The target was a DUF2493 domain-containing protein from Roseibium.

Target sequence: MLNVIVTGGRDYDDGPFVSETLSKLHASRSGPITRLVNGGARGVDTFAKDWAIANGVQVVTVKADWDRFGKGAGPIRNREMAFGYPDSTLVAFPGNSGTKDMIQVALDHGMMILQYGEPANNEPDLFGGLRSSFAHV

Starting minibinder sequence: SSPLEYARRFLRAVERLDPDKDNDPIFRELRRIIEEAKAAGGAGEADLRAILAIIKSAIAQLGREIAAARTEEGKERRREVIMRLNRLANFLLQ

The predicted pose of the binder on its target:
């Protein structure tokens, strides 16, 4: 049984890939997914929320308070997710600095992190070519 | 490369990065399961589930160590071990 926090880019547009990935994880040896936490943004967050609703998975949405915290709202929301849902595995799709922040927060909270998808054009690979670097350990 | 061979090389890299992990009970159990599965000719589904569960426990313990660490160097070393454990977990879930 698996509780997840999902993170990824606001401009990520491959909704079918998000859905297929979550369905595979849901059916896997780590599944079923029992709770999905998301940040309420467009892109990956919305695709993941829609998948959870369609599959009868509990959805928790933790929205950033942009009116109160401005540019700091995203990082604050990321920490709220980690603190509020510490038993979660982070499921990361391609993203940018907000996704990188969430991954760093998850690392510091001792969360397992599963990364999926290739970085979008001109976006950094948050795990630095994870699959190719395995051979050099 | 097989999942077990990758996992064995990964553990050697972790031991070089943080030698204290040689005697850590969680890392010793992870090594034991990997070596026993290799001796048995490969990892079955139960072996892979056990390895993933131990990785999750190791990551959680390292997170607590980061929270307690007194220096940024100590925190960063532990983050690197977590990153390597996550690389292994991602590989095993392929």
């Amino acid at each position: 049984m698996l509780n997840v926090i999902v993170t990824g880019g606001r401009d990520y547009d491959d909704g079918p890939f998000v859905s297929e990935t979550l369905s595979k994880l849901h059916a896997s040896r780590s599944g079923p997914i029992t709770r999905l936490v998301n940040g309420g943004a467009r892109g990956v967050d919305t695709f993941a929320k829609d998948w959870a609703i369609a599959n009868g998975v509990q959805v928790v949405t933790v929205k950033a308070d942009w009116d109160r915290f401005g540019k700091g709202a995203g990082p604050i929301r990321n920490r709220e997710m980690a603190f509020g849902y510490p038993d979660s595995t982070l499921v990361a799709f391609p993203g940018n600095s907000g996704t990188k922040d969430m991954i760093q927060v998850a690392l510091d909270h001792g969360m397992m992190i599963l990364q999926y998808g290739e970085p979008a054009n001109n976006e950094p690979d948050l795990f630095g070519g994870l699959r190719s670097s395995f051979a050099h350990v | 490369s097989s999942p077990l061979e990758y996992a064995r090389r990964f553990l050697r890299a972790v031991e070089r990065l943080d030698p204290d992990k040689d005697n850590d009970p969680i890392f010793r159990e992870l090594r034991r399961i990997i070596e026993e599965a290799k001796a048995a000719g490969g990892a079955g589904e139960a072996d892979l589930r056990a390895i993933l569960a131990i990785i999750k426990s190791a990551i959680a313990q390292l997170g607590r160590e980061i929270a307690a660490a007194r220096t940024e160097e100590g925190k960063e070393r532990r983050r690197e071990v977590i990153m390597r454990l996550n690389r292994l977990a991602n590989f095993l879930l392929q």

All structures were modeled, and every effect on binding is a prediction that has not been tested by experiment.

The first candidate carried Leu11Lys in helix 1 of the binder and was predicted to bind better than the starting design. Neither side chain made a lasting contact with the target. In binder helix 3, Leu52 came to rest against target Met112, while Ile55 and Lys56 left it. Any benefit from replacing a hydrophobic side chain with a charged one was presumably indirect, since the contacts did not explain it. This candidate became the parent sequence.

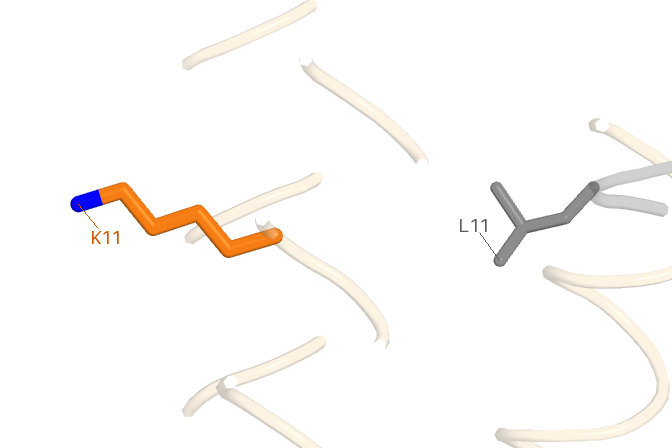
Leu11Lys, with the old side chain in gray overlaid on the new one in orange; target residues, blue in the close-ups, are too distant to appear here. Here and below, any dashes link polar atoms that lie close in one sampled model; only those that persist from model to model count as bonds in the text.

Ala60Arg in helix 3 and Asn90His in helix 4 were introduced together, and the candidate ranked higher than the parent sequence. Ala60 had formed a backbone-to-backbone hydrogen bond with target Gly110, whereas the longer arginine bonded to the backbone of target Pro86 and His109. Asn90 had bonded to the backbone of target Ile113 and Gln115 and lain against Leu114. Histidine kept the Gln115 bond and packed against target Tyr116 and Phe134, aromatic neighbors that plausibly suited its ring. The comparison could not separate the two mutations, and both were carried forward.

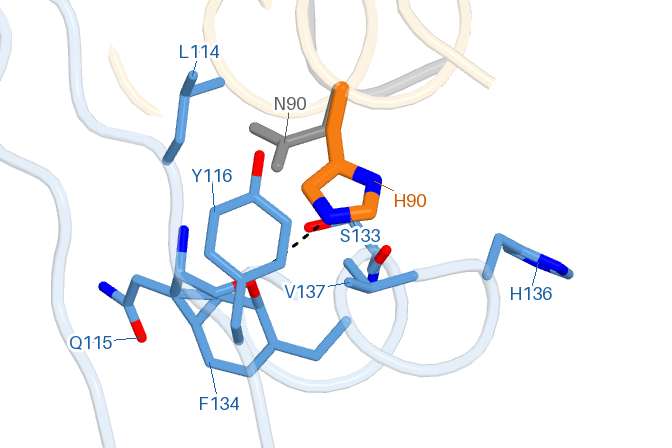
Asn90His beside target Leu114, Gln115, Tyr116 and Phe134.

With Ile66Val in helix 3, the binder was predicted to bind far worse. Isoleucine had only grazed target Leu107 and Asp108, and valine, one carbon smaller, grazed Asp108 alone. Binder Asn86 lost its packing against target Met112, while binder His90 gained contact with target Leu114. These modest changes did not account for so large a decline. Ile66 was retained.

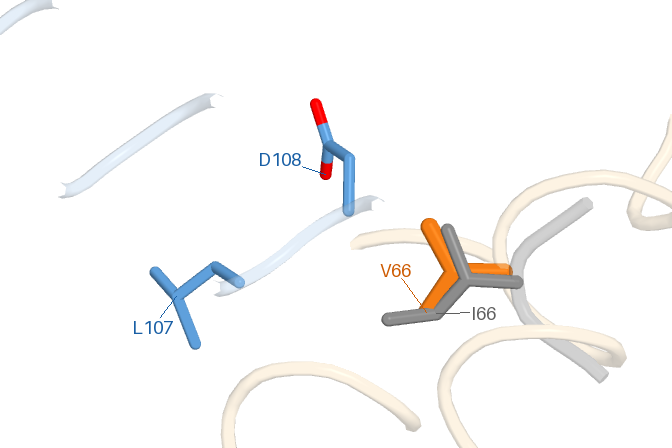
Ile66Val near target Leu107 and Asp108.

A candidate combining Arg79Phe and His90Arg in helix 4 ranked far lower. Phenylalanine lay against target Leu107 and Arg131 but could not replace the salt bridge from Arg79 to target Asp108. Arg90 kept the bond to target Gln115 and the contact with Tyr116, but lost Phe134. The binder also shifted, giving up packing at target Leu107, Met111 and Met112 through its own Ile82, Ile59 and Asn86. The lost charge pair was a plausible cause, although either mutation could have contributed. Neither was kept.

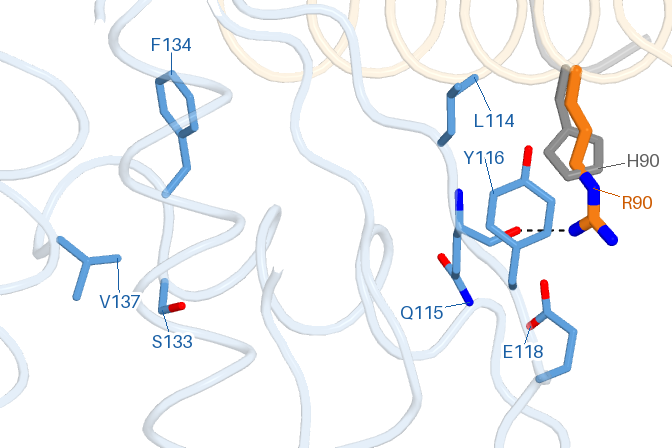
His90Arg with target Gln115, Tyr116 and Phe134.

Leu52Phe in helix 3, paired with Ala89Arg in helix 4, was predicted to bind far worse. In the parent sequence, both positions rested against target Met112, and Leu52 also met target Ser30. The mutant could not be placed reliably on the target, so its contacts were unknown. Two larger side chains may have crowded the space around the methionine. The parent sequence was unchanged.

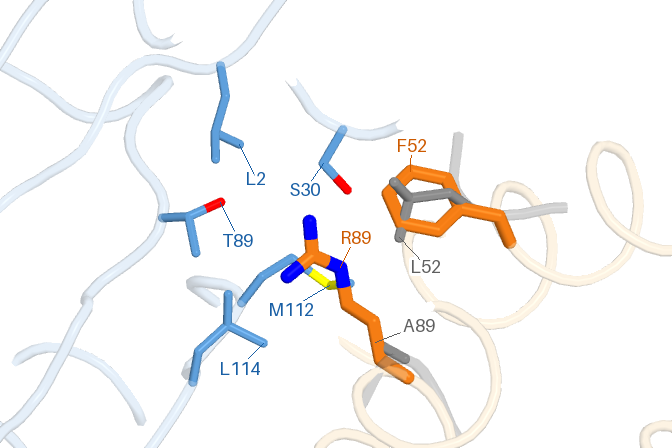
Leu52Phe and Ala89Arg with target Ser30, Met112 and Leu114.

The next candidate contained Glu45Asp and Ile66Ser, both in helix 3, and ranked far lower. The shorter aspartate preserved the salt bridge to target Arg29, but binder Leu92 lost its backbone hydrogen bond and packing with that arginine. Ser66 gave up the light contact that isoleucine had made with target Leu107 and Asp108. Given the valine result, shortening residue 66 was a reasonable suspect, though a disturbance around Arg29 could also have mattered. Both mutations were discarded.

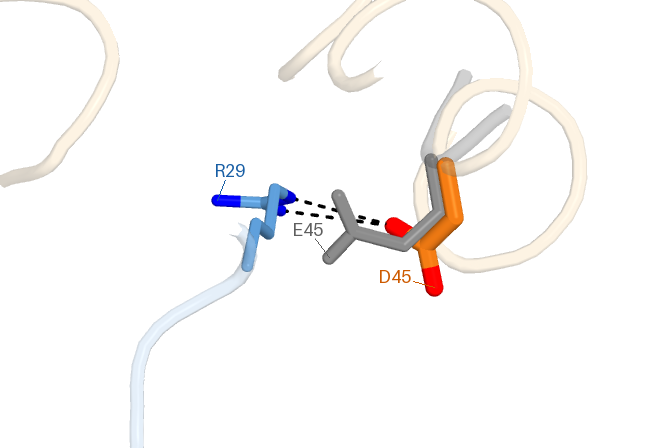
Glu45Asp beside target Arg29.

Glu45Gln alone was predicted to bind far worse. Glutamine has nearly the size and shape of glutamate but no charge, and the salt bridge to target Arg29 became a hydrogen bond. The only other difference was added packing of binder His90 against target Leu114. This suggested that a negative charge near Arg29 offered something a neutral hydrogen bond did not. Glu45 stayed.

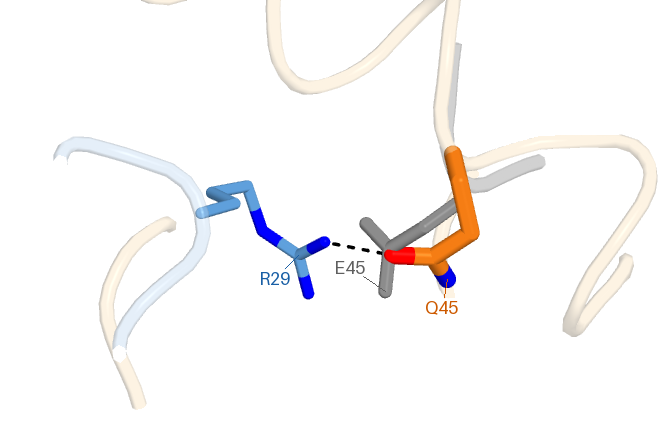
Glu45Gln beside target Arg29.

Arg87Lys in helix 4 left the ranking about the same. Arginine had no persistent partner on the target, and lysine only brushed target Leu126 and Phe127. An exchange that preserved charge at a loosely engaged position apparently made little difference, and the parent sequence kept Arg87.

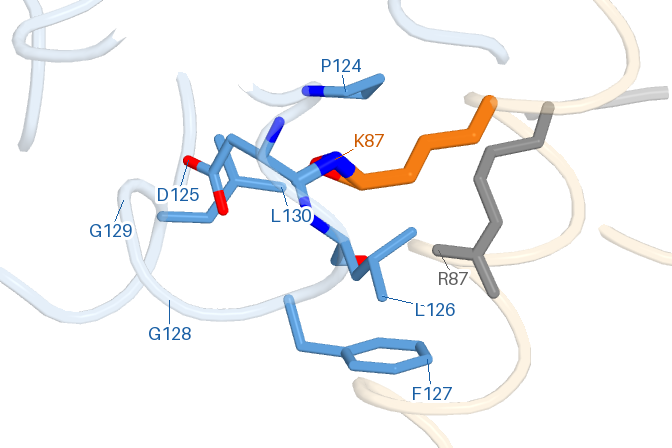
Arg87Lys near the target segment from Pro124 to Leu130.

When Lys56Leu in helix 3 was combined with Ile82Phe in helix 4, the candidate ranked far lower. Leucine packed against target Met112, as lysine had. Phenylalanine retained the contact of isoleucine with target Leu107 and extended to Gly110 and Ile113. The wider contact offered no explanation for the decline. The ring may have been too bulky, or the lysine charge may have been useful. Neither mutation was adopted.

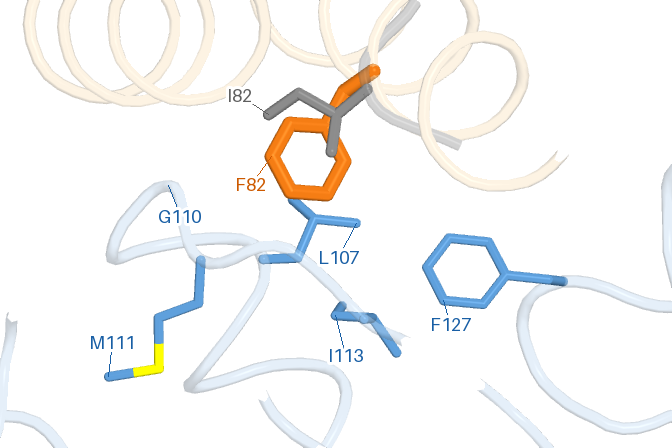
Ile82Phe among target Leu107, Gly110 and Ile113.

Ile59Met and Ile66Leu, both in helix 3, gave a candidate predicted to bind worse. Ile59 had covered target Gly110, Met111 and Met112, whereas methionine missed Met111. Leu66 sat more firmly against target Asp108 than isoleucine had. Elsewhere, binder Asn86 gained a bond to the backbone of target Met111, but binder His90 left target Tyr116. The branching of isoleucine close to the backbone may have fitted better at one or both sites, and both isoleucines remained.

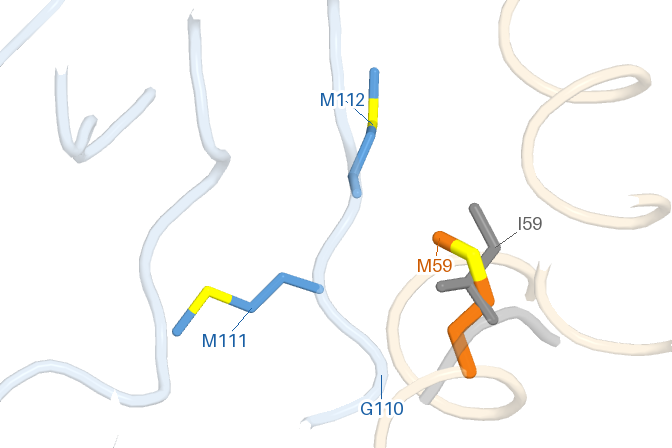
Ile59Met with target Gly110, Met111 and Met112.

The helix 4 pair Ile82Val and Arg87Ser ranked lower. Valine still met target Leu107, and serine made a contact with target Phe134 that arginine had lacked. Nothing in these contacts clearly explained the result, although thinner hydrophobic packing at position 82 or the loss of charge at 87 could have contributed. The pair was set aside.

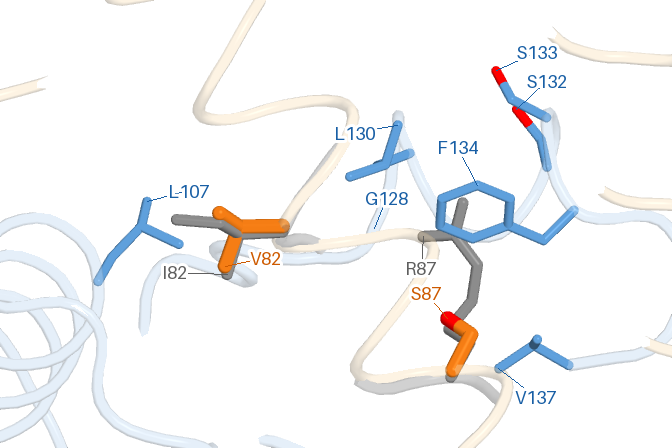
Ile82Val and Arg87Ser with target Leu107, Leu130 and Phe134.

His90Asn, which restored the starting residue while leaving Arg60 in place, was predicted to bind worse. Asparagine kept the bond to target Gln115, regained the backbone bond to Ile113, and packed against Leu114 and Phe127 instead of Tyr116 and Phe134. The binder shifted, and its Leu52 and Ile82 lost contact with target Ser30 and Leu107, respectively. The bond from binder Leu92 to target Arg29 also broke. This single mutation isolated an advantage for histidine, whose ring perhaps seated the helix better than an extra hydrogen bond did. His90 was retained.

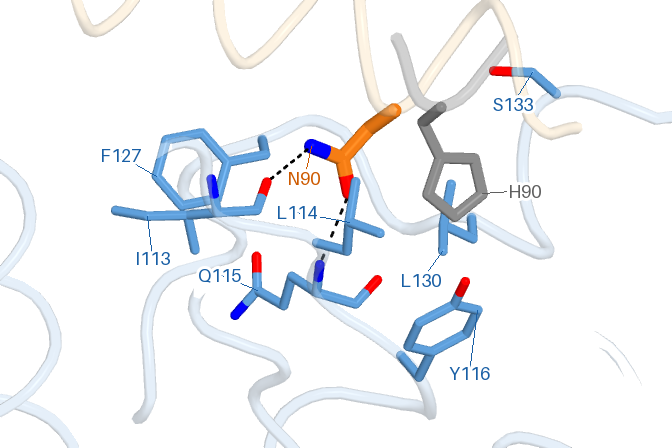
His90Asn with target Ile113, Leu114, Gln115, Tyr116 and Phe127.

A candidate bearing Leu48Arg in helix 3 ranked far lower. Leucine had rested against target Arg29, whose side chain offers a hydrocarbon stem as well as a charged tip. The mutation placed another positive charge close by, and repulsion was the likely result. Binder Leu92 lost its hydrogen bond and packing with Arg29, and binder Leu52 left target Ser30. The parent sequence kept Leu48.

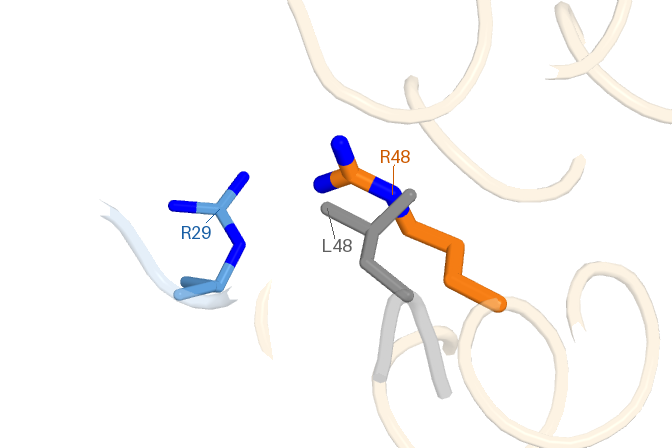
Leu48Arg beside target Arg29.

Asn86Ser and Arg87Lys together, in helix 4, were predicted to bind better. Serine kept the packing and hydrogen bond that asparagine had made with target Ile113, while giving up Met112. Lys87 settled against target Phe127, where arginine had found no stable contact. Binder Arg79, Met83 and Leu93 gained packing against target Gln104, Ile113 and Ser30, respectively. Because Arg87Lys alone had changed little, serine was the likelier source of the gain, perhaps by allowing a closer approach, though the two could have cooperated. Both entered the parent sequence.

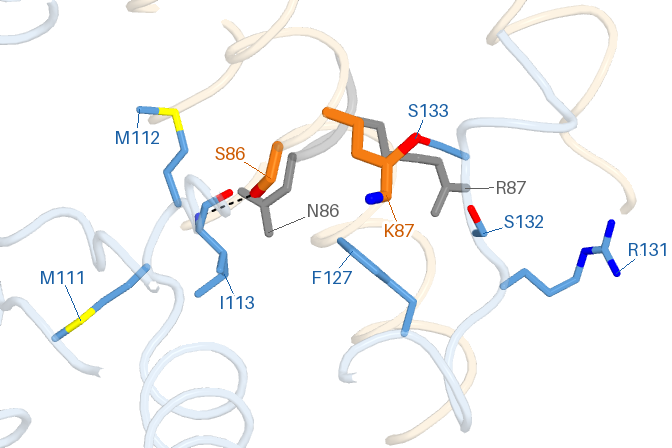
Asn86Ser and Arg87Lys with target Met112, Ile113 and Phe127.

Lys56Arg in helix 3 and Lys87Glu in helix 4 produced a candidate that ranked about level with the new parent sequence. Arg56 stayed against target Met112 and added a hydrogen bond to target Thr89, while Glu87 met target Phe134 in place of Phe127. Position 87 seemed to tolerate even a reversal of charge, unless the two effects had canceled. Neither mutation was carried forward.

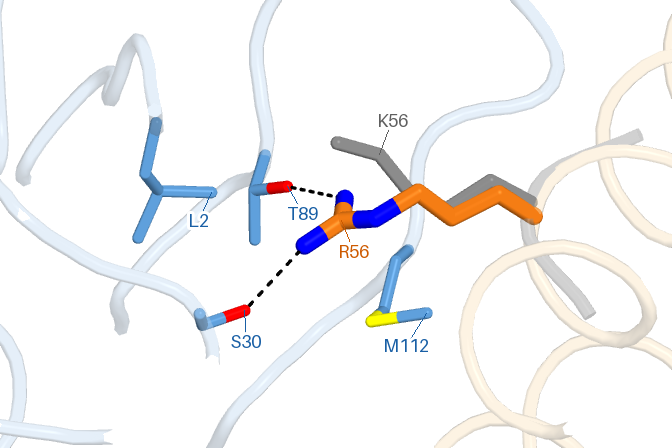
Lys56Arg with target Leu2, Ser30, Thr89 and Met112.

With Ile59Trp in helix 3 and Met83Leu in helix 4, the binder was predicted to bind far worse. Tryptophan kept the contacts with target Gly110, Met111 and Met112 and added Ile113. Met83 had spanned target Leu107, Ile113, Phe127 and Leu130, but leucine reached only Phe127. Binder Arg60 also lost its bond to target Pro86, and binder Ser86 its packing against target Ile113. The large indole may have pushed its neighbors away, and the shorter, branched leucine may have covered the hydrophobic patch poorly. Both were rejected.

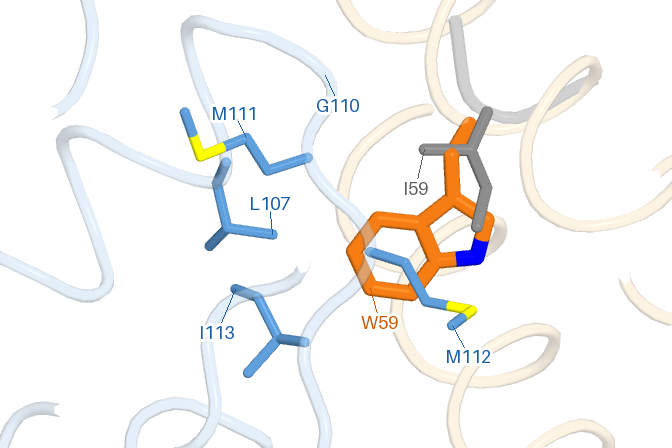
Ile59Trp with target Leu107, Gly110, Met111, Met112 and Ile113.

The helix 3 combination Glu45Tyr and Arg49Glu was predicted to bind about as well as the parent sequence. Tyrosine replaced the salt bridge to target Arg29 with a glancing contact, and residue 49 only skimmed Arg29 before and after. Binder Leu92 lost its bond to that arginine, and binder Leu52 and Leu93 left target Ser30. The contacts did not explain why this was tolerated when Glu45Gln was not. Possibly Arg49Glu compensated by replacing a positive charge near Arg29 with a negative one. The parent sequence stood.

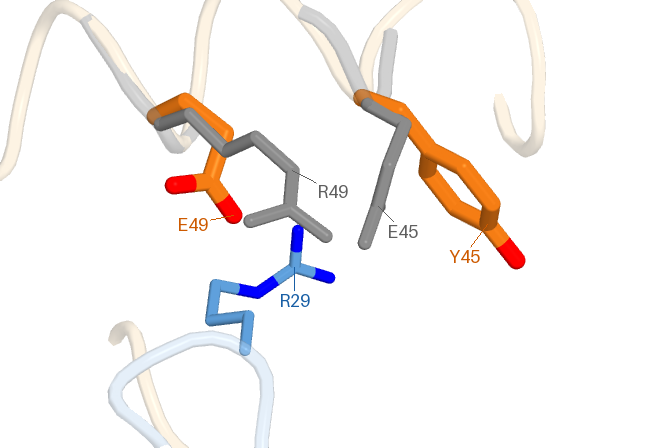
Glu45Tyr and Arg49Glu near target Arg29.

Glu76Gln, accompanied in helix 4 by the reversion Ser86Asn, ranked lower. Gln76 lost the faint contacts of glutamate with target Gly129 and Leu130. Asn86 kept the bond to target Ile113 and regained Met112, but binder Arg79 and Met83 no longer reached target Gln104 and Ile113. Those contacts had arrived with serine, which supported the idea that a small residue 86 helped its neighbors pack, although an effect of Glu76Gln could not be excluded. Neither mutation was kept.

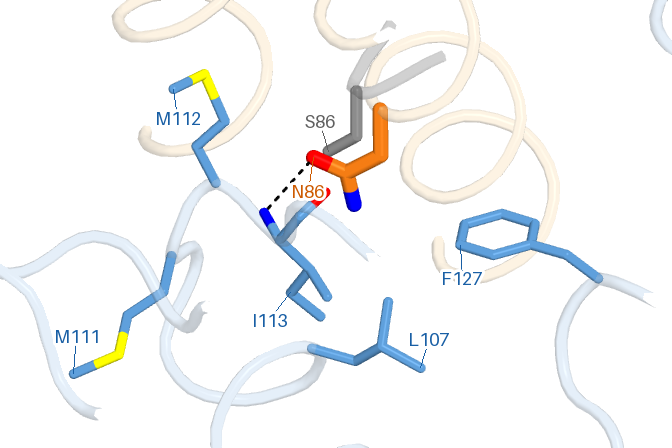
Ser86Asn with target Leu107, Met112, Ile113 and Phe127.

Ser86Glu on its own was predicted to bind far worse. Glutamate preserved both the packing against target Ile113 and the hydrogen bond to its backbone. However, binder Ile66, Arg79 and Met83 lost their packing against Asp108, Gln104 and Leu107, respectively, in the nearby target helix. A longer, charged side chain probably fitted poorly here and held the surrounding surfaces apart. Ser86 was retained.

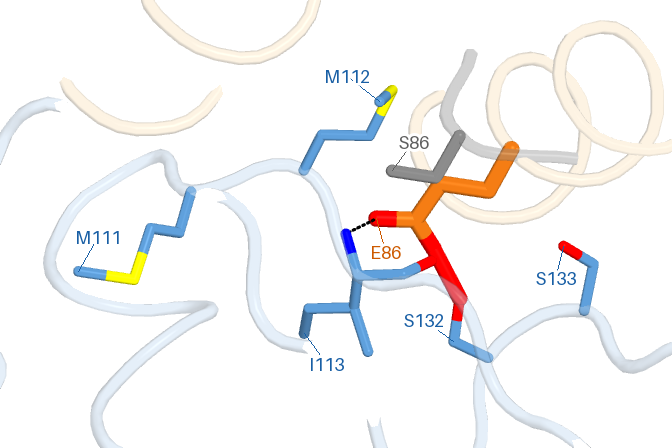
Ser86Glu with target Met111, Met112 and Ile113.

The best design overall was the candidate that added Asn86Ser and Arg87Lys to Leu11Lys, Ala60Arg and Asn90His. It was predicted to bind far better than the starting design, and its interface was modeled with confidence.

Final binder sequence: SSPLEYARRFKRAVERLDPDKDNDPIFRELRRIIEEAKAAGGAGEADLRAILAIIKSAIRQLGREIAAARTEEGKERRREVIMRLSKLAHFLLQ

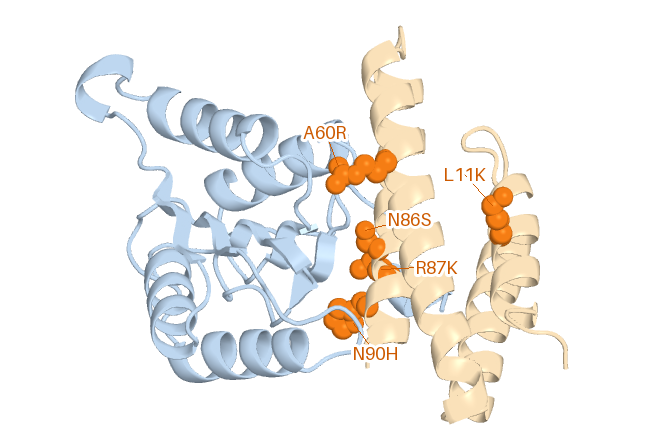
The final complex, with the target in pale blue, the binder in pale orange and the side chains that differ from the start as orange spheres.

The predictions favored a binder that met this target through helices 3 and 4. Around target Arg29, they favored a nearby negative charge, supplied by binder Glu45, and nonpolar packing from binder Leu48, Leu92 and Leu93. The target stretch from Gly110 to Met112 was covered by binder Leu52, Lys56, Ile59 and the small Ala89, while binder Arg60 reached the backbone of target Pro86. Against target Leu107 and Asp108, the preferred binder residues were isoleucines at 66 and 82, a positive Arg79 and a long, flexible Met83. Along the target strand from Ile113 to Tyr116, a small hydrogen-bonding serine at binder position 86 and a histidine at 90 did best. Away from the interface, lysine was preferred to leucine at binder position 11, for reasons that remained unclear.

The predictions disfavored a positive charge at binder position 48, removal of the charge at 45 without a nearby replacement, shortening of Ile66, and glutamate at 86. Candidates with bulky substitutions at 52, 59, 79, 82 or 89 also ranked far lower, although each carried two mutations, so no one substitution could be blamed. Overall, side chains that preserved the packing of their neighbors tended to fare better than those that merely touched more of the target.